Antibody Recognition of a Helical Site on a Gracilibacillus Membrane Protein

The most distinctive residue of this site is a tryptophan, a broad aromatic surface on a helix otherwise lined largely with charged and polar side chains. The target is an integral membrane protein from Gracilibacillus, and the sequence used may be one domain of it. The binder is an antibody Fv, a heavy and a light variable domain. All structures were modelled, and every verdict on binding came from calculation, not from experiment.

Target sequence: MQINQFIKQNREDWERLETLITQLQKKKSYAVIEEFQHTYQKVARQLSYSQTYFPNDNVTNYLNEIVAKAHNVLYQSQQSSWKQAYHSFQLNL

Starting antibody, heavy and light chains: VH: EVQLVESGGGLVQPGGSLRLSCAASGFTFSNYAMHWVRQAPGKGLEWVASINTRSGSTSYADSVKGRFTISADTSKNTAYLQMNSLRAEDTAVYYCARDNGELRPDGTTSLLSYMGYWGQGTLVTVSS VL: DIQMTQSPSSLSASVGDRVTITCRASQSITFLAAWYQQKPGKAPKLLIYSNDDLQSGVPSRFSGSRSGTDFTLTISSLQPEDFATYYCQQKRGNLYTFGQGTKVEIK

Predicted complex (target, then binder):
Amino acid sequence: MQINQFIKQNREDWERLETLITQLQKKKSYAVIEEFQHTYQKVARQLSYSQTYFPNDNVTNYLNEIVAKAHNVLYQSQQSSWKQAYHSFQLNL
Amino acid sequence: EVQLVESGGGLVQPGGSLRLSCAASGFTFSNYAMHWVRQAPGKGLEWVASINTRSGSTSYADSVKGRFTISADTSKNTAYLQMNSLRAEDTAVYYCARDNGELRPDGTTSLLSYMGYWGQGTLVTVSS
Amino acid sequence: DIQMTQSPSSLSASVGDRVTITCRASQSITFLAAWYQQKPGKAPKLLIYSNDDLQSGVPSRFSGSRSGTDFTLTISSLQPEDFATYYCQQKRGNLYTFGQGTKVEIK
Repeated sequence: MQINQFIKQNREDWERLETLITQLQKKKSYAVIEEFQHTYQKVARQLSYSQTYFPNDNVTNYLNEIVAKAHNVLYQSQQSSWKQAYHSFQLNL
Repeated sequence: EVQLVESGGGLVQPGGSLRLSCAASGFTFSNYAMHWVRQAPGKGLEWVASINTRSGSTSYADSVKGRFTISADTSKNTAYLQMNSLRAEDTAVYYCARDNGELRPDGTTSLLSYMGYWGQGTLVTVSS
Repeated sequence: DIQMTQSPSSLSASVGDRVTITCRASQSITFLAAWYQQKPGKAPKLLIYSNDDLQSGVPSRFSGSRSGTDFTLTISSLQPEDFATYYCQQKRGNLYTFGQGTKVEIK
């Protein structure tokens, strides 16, 4: 697949992931977390494809950057899930 | 037919304020982001501000941040630029532009967000 | 800081000439650009988006391409109505940046 076709086919997922990163940093909900995880996995596969076929292209540099940012947010979200669950349990007691 | 008509330009003293309006027609206003771009006499284009008309999210160039406010009234199909603490370097023709892409209901901003349609501009002169 | 550096700043060419204008992005993550034409006293007009897609109504003598951080606008056979200033533009996050412009003058 040529680089311009790759961009056109996949850029909406990249746009969504960037938006979800911002949403998770401001407000955490199960719906946003679930969509974020699905979108992250999709974009991570697209990064793997880009690393294979366009290893030196700016698109691959961009995808590395947003996937790395998403990974950090996902890791922070998983750590805070224990805090949220613990807090909810205390409120219901 | 997409039409954008700017108004509210004029002569103002440094430190003064003006509000620009961009009346839009020929499209569903809440489906497109709106932009302000300015051009000083004899100079190039400078992006000023943008608004997502669906989410209300805004962004500004560093040169105007804290002084200018972009807003939109979807009931009037109108975007606004409130300009405060005006300086001589703000002297320019101010264009409004509609984004080329339709906003998604989920609030996602497009990587292909470019200025597809332009008004004819309104002149703002900041001078003593 | 995101910058788009256009070259040349101006050029003179004859009707029928091939004209090339280059815009260089300051960051190696920039992969999309747009091109605008502006005639004196008129609003800008979008010519090309997504590097190489022609806006509706734009003549096929206009084309665009990208190599790395270099974005190129080409006019294959310059016409008298192509006398104008041309701007490149990128978007990064929610911020927009125009190049400084290239004035094309017909000899």

Numbering is sequential along each chain, so it may differ from standard antibody schemes. The tryptophan is W14 of the target. Around it lie target I7, V59 and Y62, which are hydrophobic or aromatic, and a charged rim that includes target K8, R11, E12, E15 and E18. In the starting model, light-chain F31 in CDR-L1 covered W14 and its hydrophobic neighbours, light D53 in CDR-L2 formed a salt bridge with target K8, and the heavy chain reached target E12 and E15 through CDR-H3.

The first mutant carried F to D at light position 31, in CDR-L1. Predicted affinity was far lower than for the parent sequence, which was kept. The phenylalanine had packed on target I7, W14, V59 and Y62, whereas the mutant could not be placed reliably by the model. A likely reason is that a negative charge is poorly suited to a hydrophobic, aromatic surface.

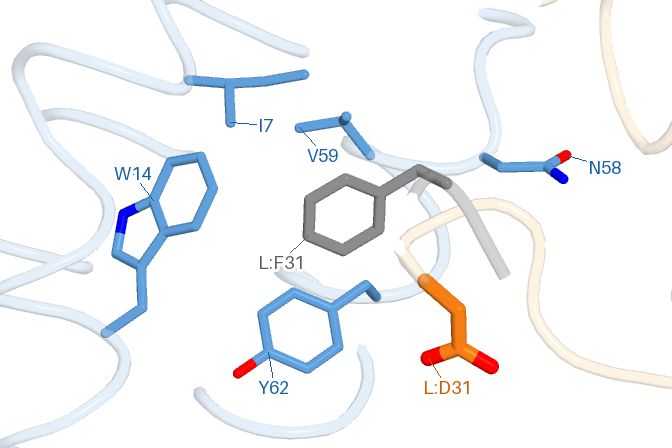
Light F31D, with the old side chain in gray, the new one in orange and target residues I7, W14, N58, V59 and Y62 in blue. The close-ups each come from a single predicted structure, whose polar contacts are dashed; the text counts only contacts that most of the models share.

The second mutant combined three substitutions: L to H at heavy position 112, F to S at light position 31, and R to H at light position 92. It was predicted to bind worse, and the parent sequence was retained. Before the change, heavy L112 packed on target R11, light F31 covered the hydrophobic patch, and light R92 in CDR-L3 paired with target E65. The model gave no dependable placement afterwards. Serine offers little surface to replace an aromatic ring, but the three effects cannot be separated.

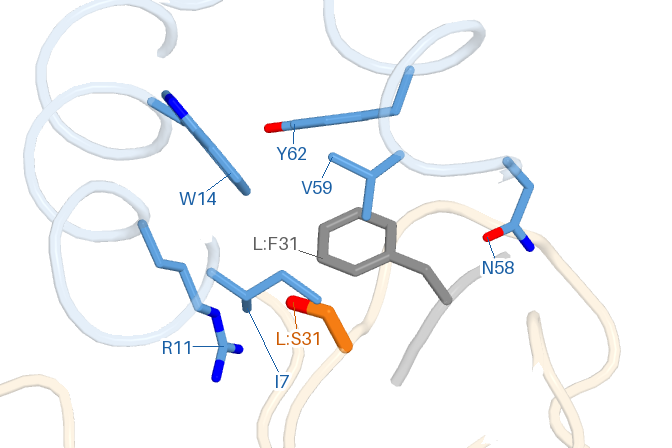
Light F31S beside target residues I7, R11, W14, N58, V59 and Y62.

Next came T to I at light position 30, next to the phenylalanine in CDR-L1. The calculation strongly favored it, and this mutant became the parent sequence. The threonine had made a backbone hydrogen bond to target N58; the isoleucine had no steady contact with the target. Instead the whole binder shifted. Heavy L111 now packed on target E12 and bonded to it through its backbone, in place of its backbone bond to E15, and heavy L112 moved from target R11 to K8. The gain seems to have come through the new pose, though the contacts do not show why isoleucine produced it.

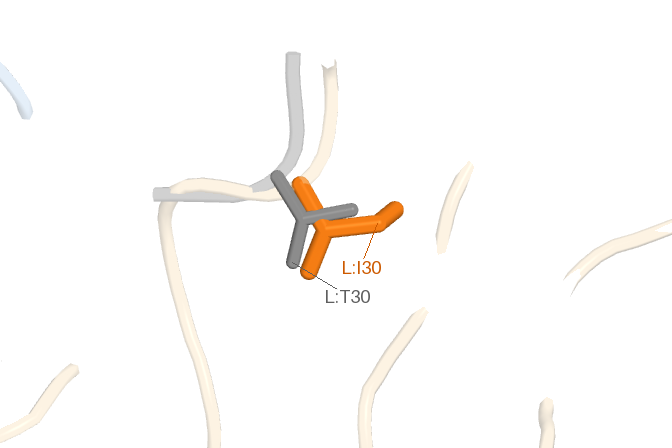
Light T30I, with the old binder laid onto the new pose and no target residue close enough to be drawn.

In the next mutant, D to Q at light position 53 in CDR-L2 was predicted to be severely harmful, so the parent sequence stood. The aspartate had formed a salt bridge with target K8, while the glutamine made only marginal contact there. Glutamine is polar but uncharged, and losing the charge pairing probably accounts for much of the drop. Some contacts of heavy L111 and of light S28 and F31 were lost as well.

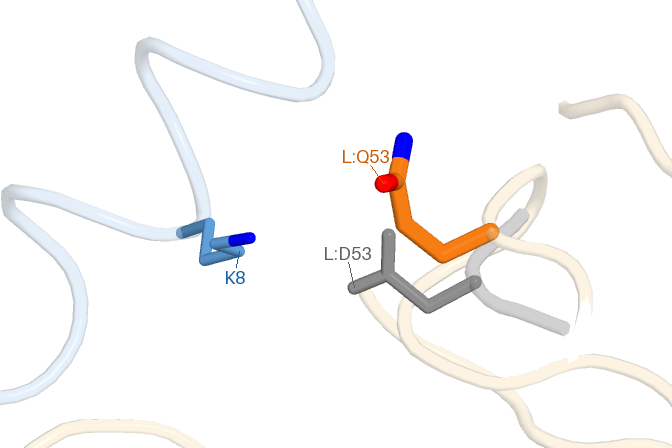
Light D53Q beside target residue K8.

The substitution L to V at heavy position 111, in CDR-H3, was predicted to be harmless, with affinity about equal to the parent sequence, which was not replaced. Leucine had packed on target R11, E12 and E15 and made a backbone hydrogen bond to E12. Valine kept the packing but lost the bond. The two side chains are both aliphatic and close in size, which may be why so little changed.

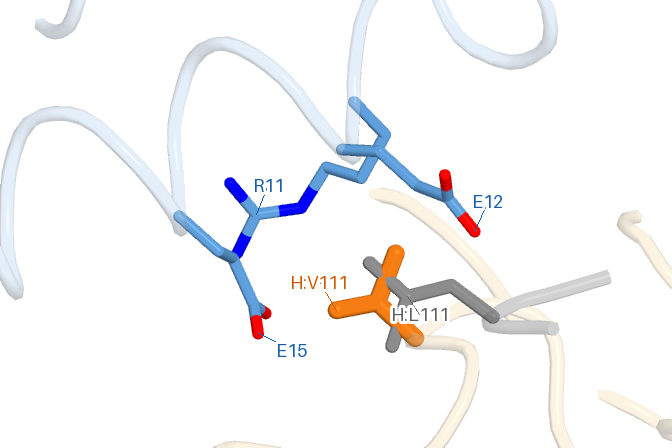
Heavy L111V beside target residues R11, E12 and E15.

Three substitutions came together in the following mutant: L to Y at heavy position 111, F to S at light position 31, and D to E at light position 52 in CDR-L2. Predicted affinity fell steeply, and the parent sequence was kept. Heavy Y111 lost the packing on target R11 and the backbone bond to E12. Light S31 gave up nearly all the contacts of the phenylalanine, although light I30 now packed on target I7, W14 and V59. Light E52 kept its hydrogen bond to target N4 but not the salt bridge with K8. The loss of the aromatic ring is a plausible contributor, but no single change can be blamed.

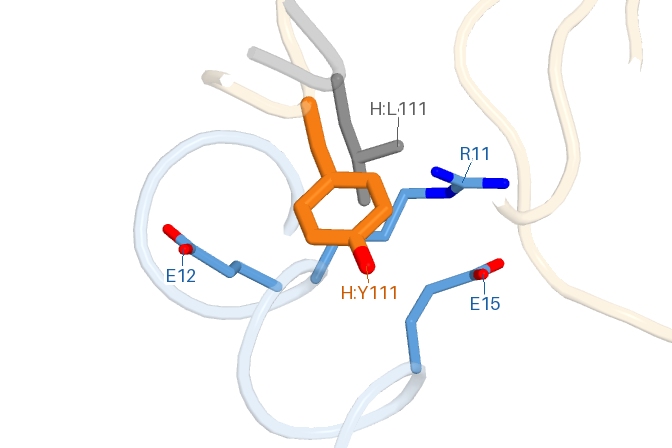
Heavy L111Y beside target residues R11, E12 and E15.

Another triple mutant altered only CDR-L1, with S to N at light position 28, F to W at 31 and L to I at 32. It was strongly disfavored by the calculation and was not carried forward. Light N28 bonded through its side chain to the backbone of target N58, where the serine had used its own backbone. Light W31 still packed on target I7, W14, V59 and Y62 but lost R11 and N58, and light I32 kept I7 and R11 and added K8. So many contacts survived that they do not explain the size of the fall, nor which substitution caused it.

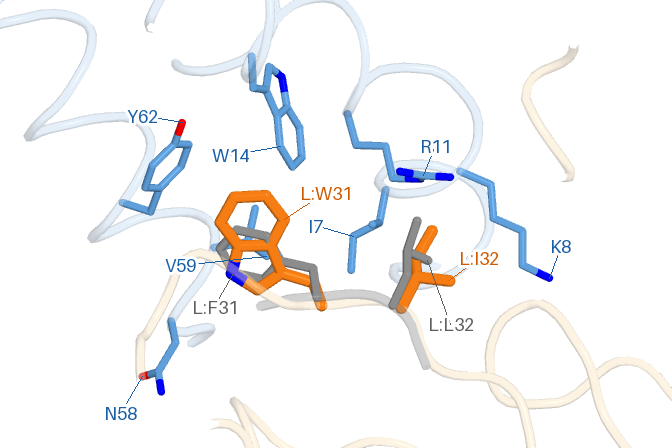
Light F31W and L32I beside target residues I7, K8, R11, W14, N58, V59 and Y62.

With D to Y at light position 52, the mutant was predicted to bind worse than the parent sequence, which remained in place. Aspartate had hydrogen-bonded to target N4 and paired with K8; tyrosine only packed on N4. The pose shifted too, and heavy R104 lost its salt bridge with target E12. A bulky, uncharged ring cannot replace the lost charge pairing, which may be part of the reason.

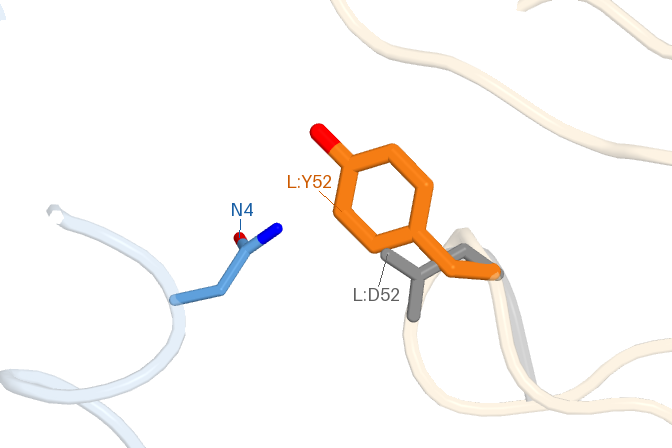
Light D52Y beside target residue N4, with the old binder laid onto the new pose.

The substitution G to L at light position 93, in CDR-L3, was predicted to be helpful, and the mutant became the new parent sequence. Glycine had made only slight contact with target E15. Leucine packed on E15, and its backbone formed a hydrogen bond to the same residue. The improvement probably reflects the added side chain, since glycine has none with which to cover the target.

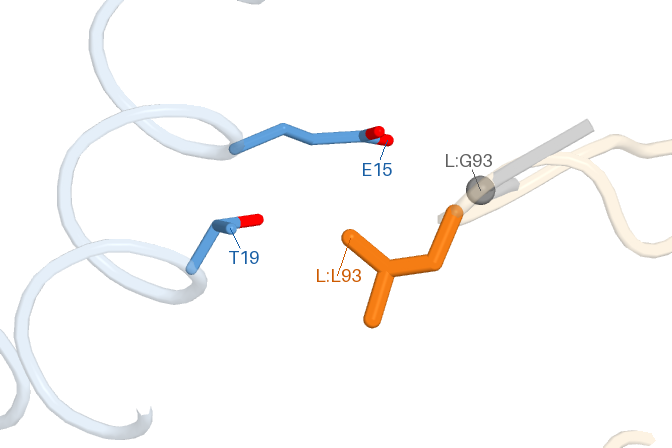
Light G93L beside target residues E15 and T19.

At light position 29, in CDR-L1, I to D left predicted affinity about the same, and the parent sequence was unchanged. Both residues packed on target Y62 and made a backbone hydrogen bond to R11. The aspartate also brought a negative charge near target E18, an unfavorable pairing in principle, but the retained contacts may have offset it.

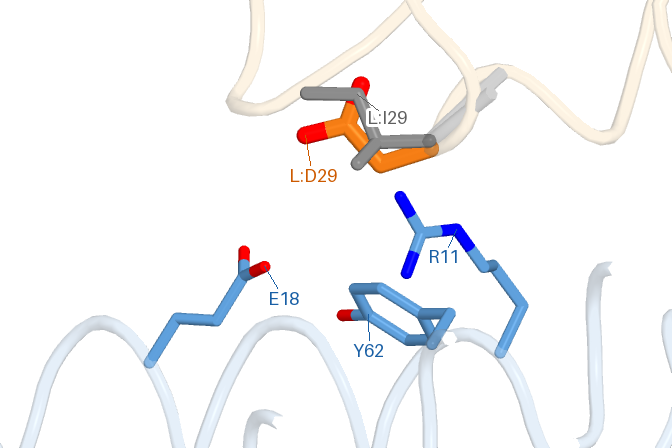
Light I29D beside target residues R11, E18 and Y62.

N to K at light position 51, in CDR-L2, was predicted to bind far worse, so the parent sequence was kept. Both side chains hydrogen-bonded to target N4. Packing was lost elsewhere: light S28 on target N58, light L32 on R11 and light R66 on I7. These losses do not fully explain so large a penalty.

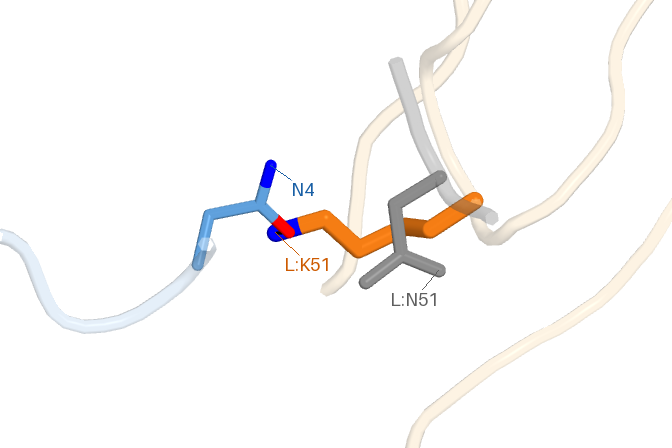
Light N51K beside target residue N4.

The calculation also disfavored F to L at light position 31, this time alone, and the parent sequence held. Leucine still packed on target I7, R11, W14, V59 and Y62, losing only N58, while heavy L111 lost its backbone bond to target E12. Leucine is hydrophobic but smaller and not aromatic, so it probably covers the W14 patch less well.

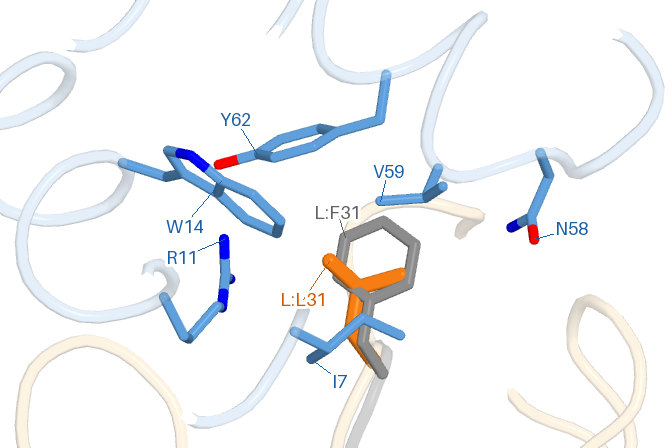
Light F31L beside target residues I7, R11, W14, N58, V59 and Y62.

The next mutant joined L to D at heavy position 111, S to A at light position 50 and D to M at light position 52. Predicted affinity was higher, and it became the parent sequence. Heavy D111 gained a salt bridge with target R11 and kept its backbone bond to E12, though it sat near the like charge of E15. Light A50 packed on target K8, as the serine had, and added a backbone bond to N4. Light M52 packed on N4 but gave up the hydrogen bond and the salt bridge with K8. The new charge pairing with R11 may have helped, but the credit cannot be divided among the three.

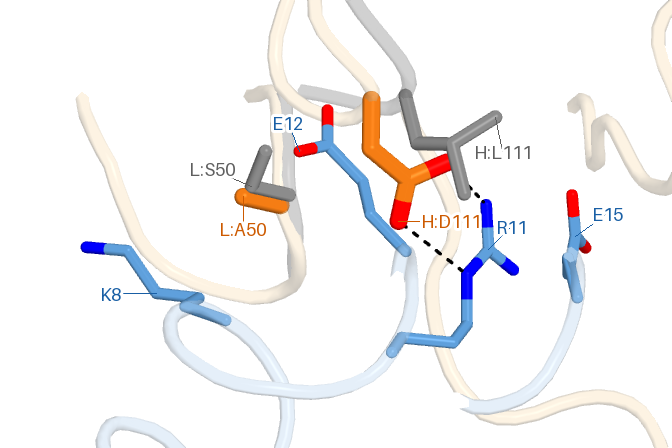
Heavy L111D and light S50A beside target residues K8, R11, E12 and E15.

L to Q at light position 32, in CDR-L1, lowered predicted affinity, and the parent sequence was retained. Glutamine still packed on target I7 and R11 and even gained a hydrogen bond to R11. Yet light A50 lost its backbone bond to target N4, and light R66 no longer packed on I7. A polar side chain against I7 may be less suitable than leucine.

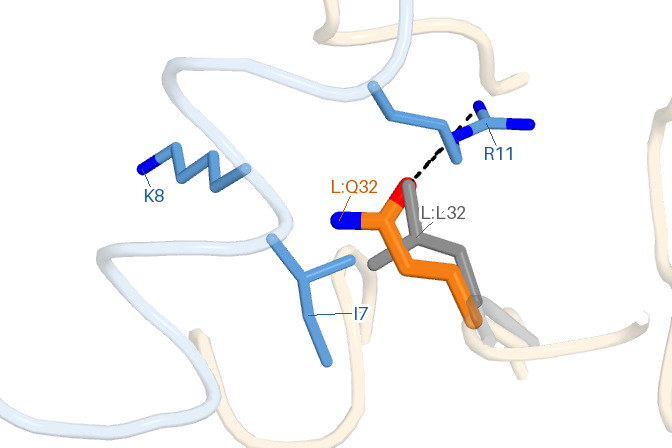
Light L32Q beside target residues I7, K8 and R11.

A further triple mutant, with D to I at heavy position 111, I to L at light position 29 and R to L at light position 92, was predicted to be severely harmful and was set aside. Heavy I111 packed on target E15 but lost the salt bridge with R11 and the backbone bond to E12. Light L92 packed on target Y62 instead of pairing with E18, while light L29 reached N61, Y62 and E65. The pose shifted as well. Two charge pairings vanished together, a likely cost, although their separate shares are unknown.

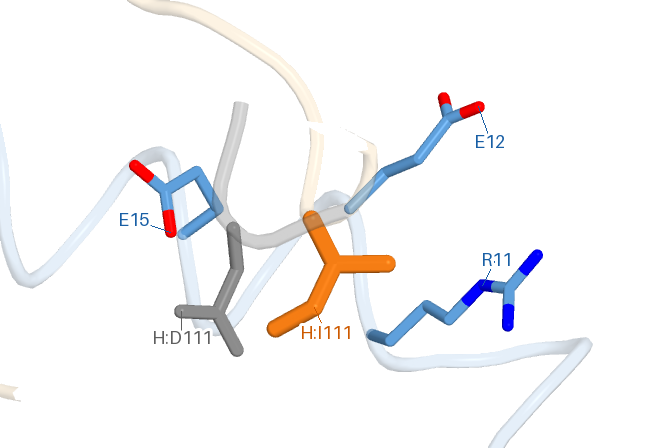
Heavy D111I beside target residues R11, E12 and E15, with the old binder laid onto the new pose.

S to T at heavy position 110, in CDR-H3, made no real difference to predicted affinity, and the parent sequence stayed. Either residue made only slight contact with target E12. That marginal role, and the similarity of two small hydroxyl side chains, fits the neutral result.

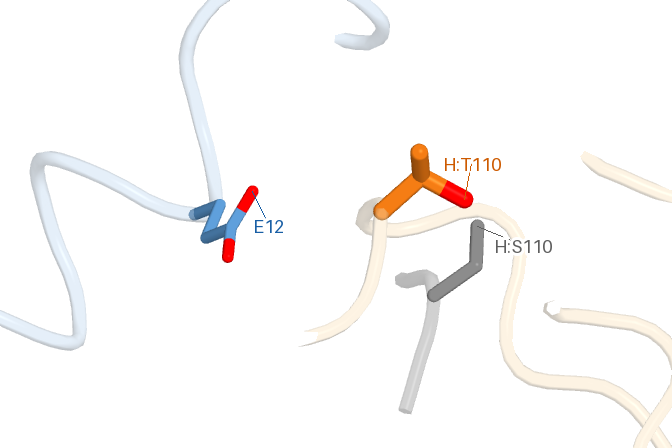
Heavy S110T beside target residue E12.

M to D at light position 52 restored the original residue there, with predicted affinity essentially unchanged; the parent sequence kept its methionine. Aspartate regained the hydrogen bond to target N4 and the salt bridge with K8, but light A50 lost its backbone bond to N4. These changes may have balanced out.

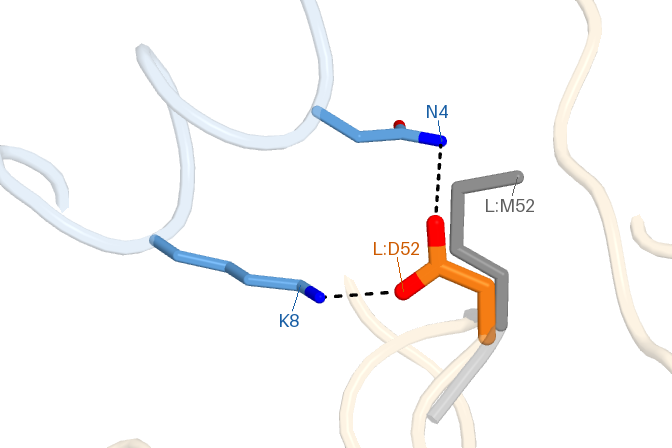
Light M52D beside target residues N4 and K8.

The last mutant combined L to F at heavy position 112, S to D at light position 28 and K to G at light position 91. It was predicted to bind far worse and was rejected. In the parent sequence, heavy L112 packed on target K8, light S28 on N58, and light K91 made a backbone bond to R11. No trustworthy placement emerged for the mutant, so the contacts cannot show which substitution did the damage.

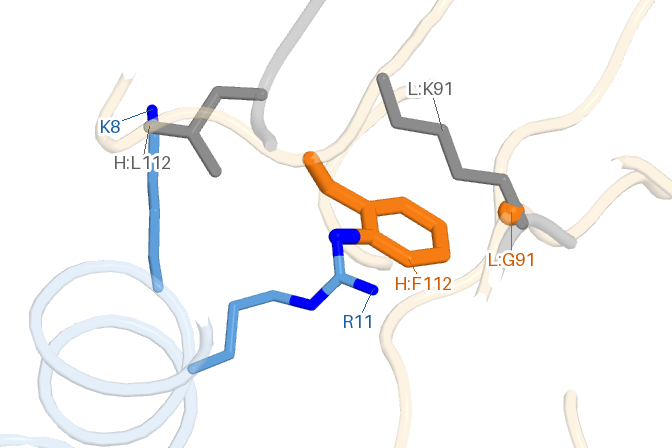
Heavy L112F and light K91G beside target residues K8 and R11.

The overall best was therefore the parent sequence left after these trials, carrying T30I, S50A, D52M and G93L in the light chain and L111D in the heavy chain. Its predicted affinity was far higher than that of the starting antibody.

Final antibody, heavy and light chains: VH: EVQLVESGGGLVQPGGSLRLSCAASGFTFSNYAMHWVRQAPGKGLEWVASINTRSGSTSYADSVKGRFTISADTSKNTAYLQMNSLRAEDTAVYYCARDNGELRPDGTTSDLSYMGYWGQGTLVTVSS VL: DIQMTQSPSSLSASVGDRVTITCRASQSIIFLAAWYQQKPGKAPKLLIYANMDLQSGVPSRFSGSRSGTDFTLTISSLQPEDFATYYCQQKRLNLYTFGQGTKVEIK

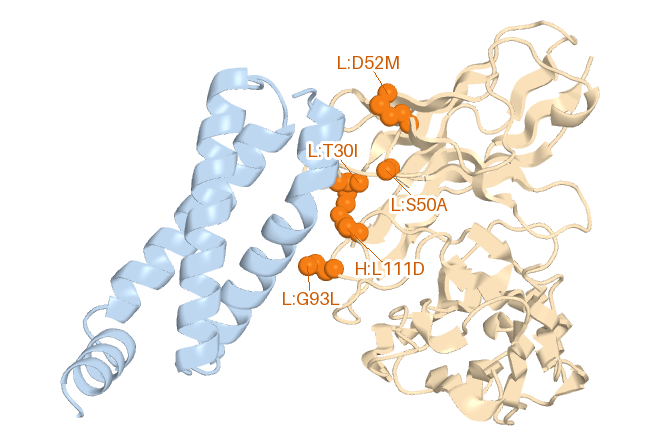
The whole final complex, with the target in pale blue, the binder in pale orange and the side chains that differ from the start as orange spheres.

The predictions favor a binder that covers the patch around target W14 with an aromatic side chain and surrounds it with matched charges. Light position 31 is central: phenylalanine was preferred to aspartate and leucine when each was tested alone, while serine and tryptophan appeared only in unsuccessful combinations. Light position 32 favored leucine over glutamine beside target I7. Light position 53 wanted an acid facing target K8, and light position 51 favored asparagine over lysine near N4. At light position 93, a leucine against target E15 was better than glycine.

Other positions were more permissive. Heavy position 111 accepted leucine or valine early on, and aspartate, which pairs with target R11, came in with a favorable combination; tyrosine and isoleucine appeared only in poor ones. Light position 52 tolerated methionine or aspartate in the final setting, but tyrosine was unfavorable in an earlier one. Light position 29 and heavy position 110 each tolerated the single change tried. Isoleucine at light position 30 was strongly favored without touching the target, a reminder that a residue can matter through the pose. What the predictions advise against is a charge on the aromatic patch, the loss of the acid facing K8, and a lysine at light position 51. Changes at heavy position 112 and light positions 28, 91 and 92 were tried only in poor combinations, so their individual effects remain open.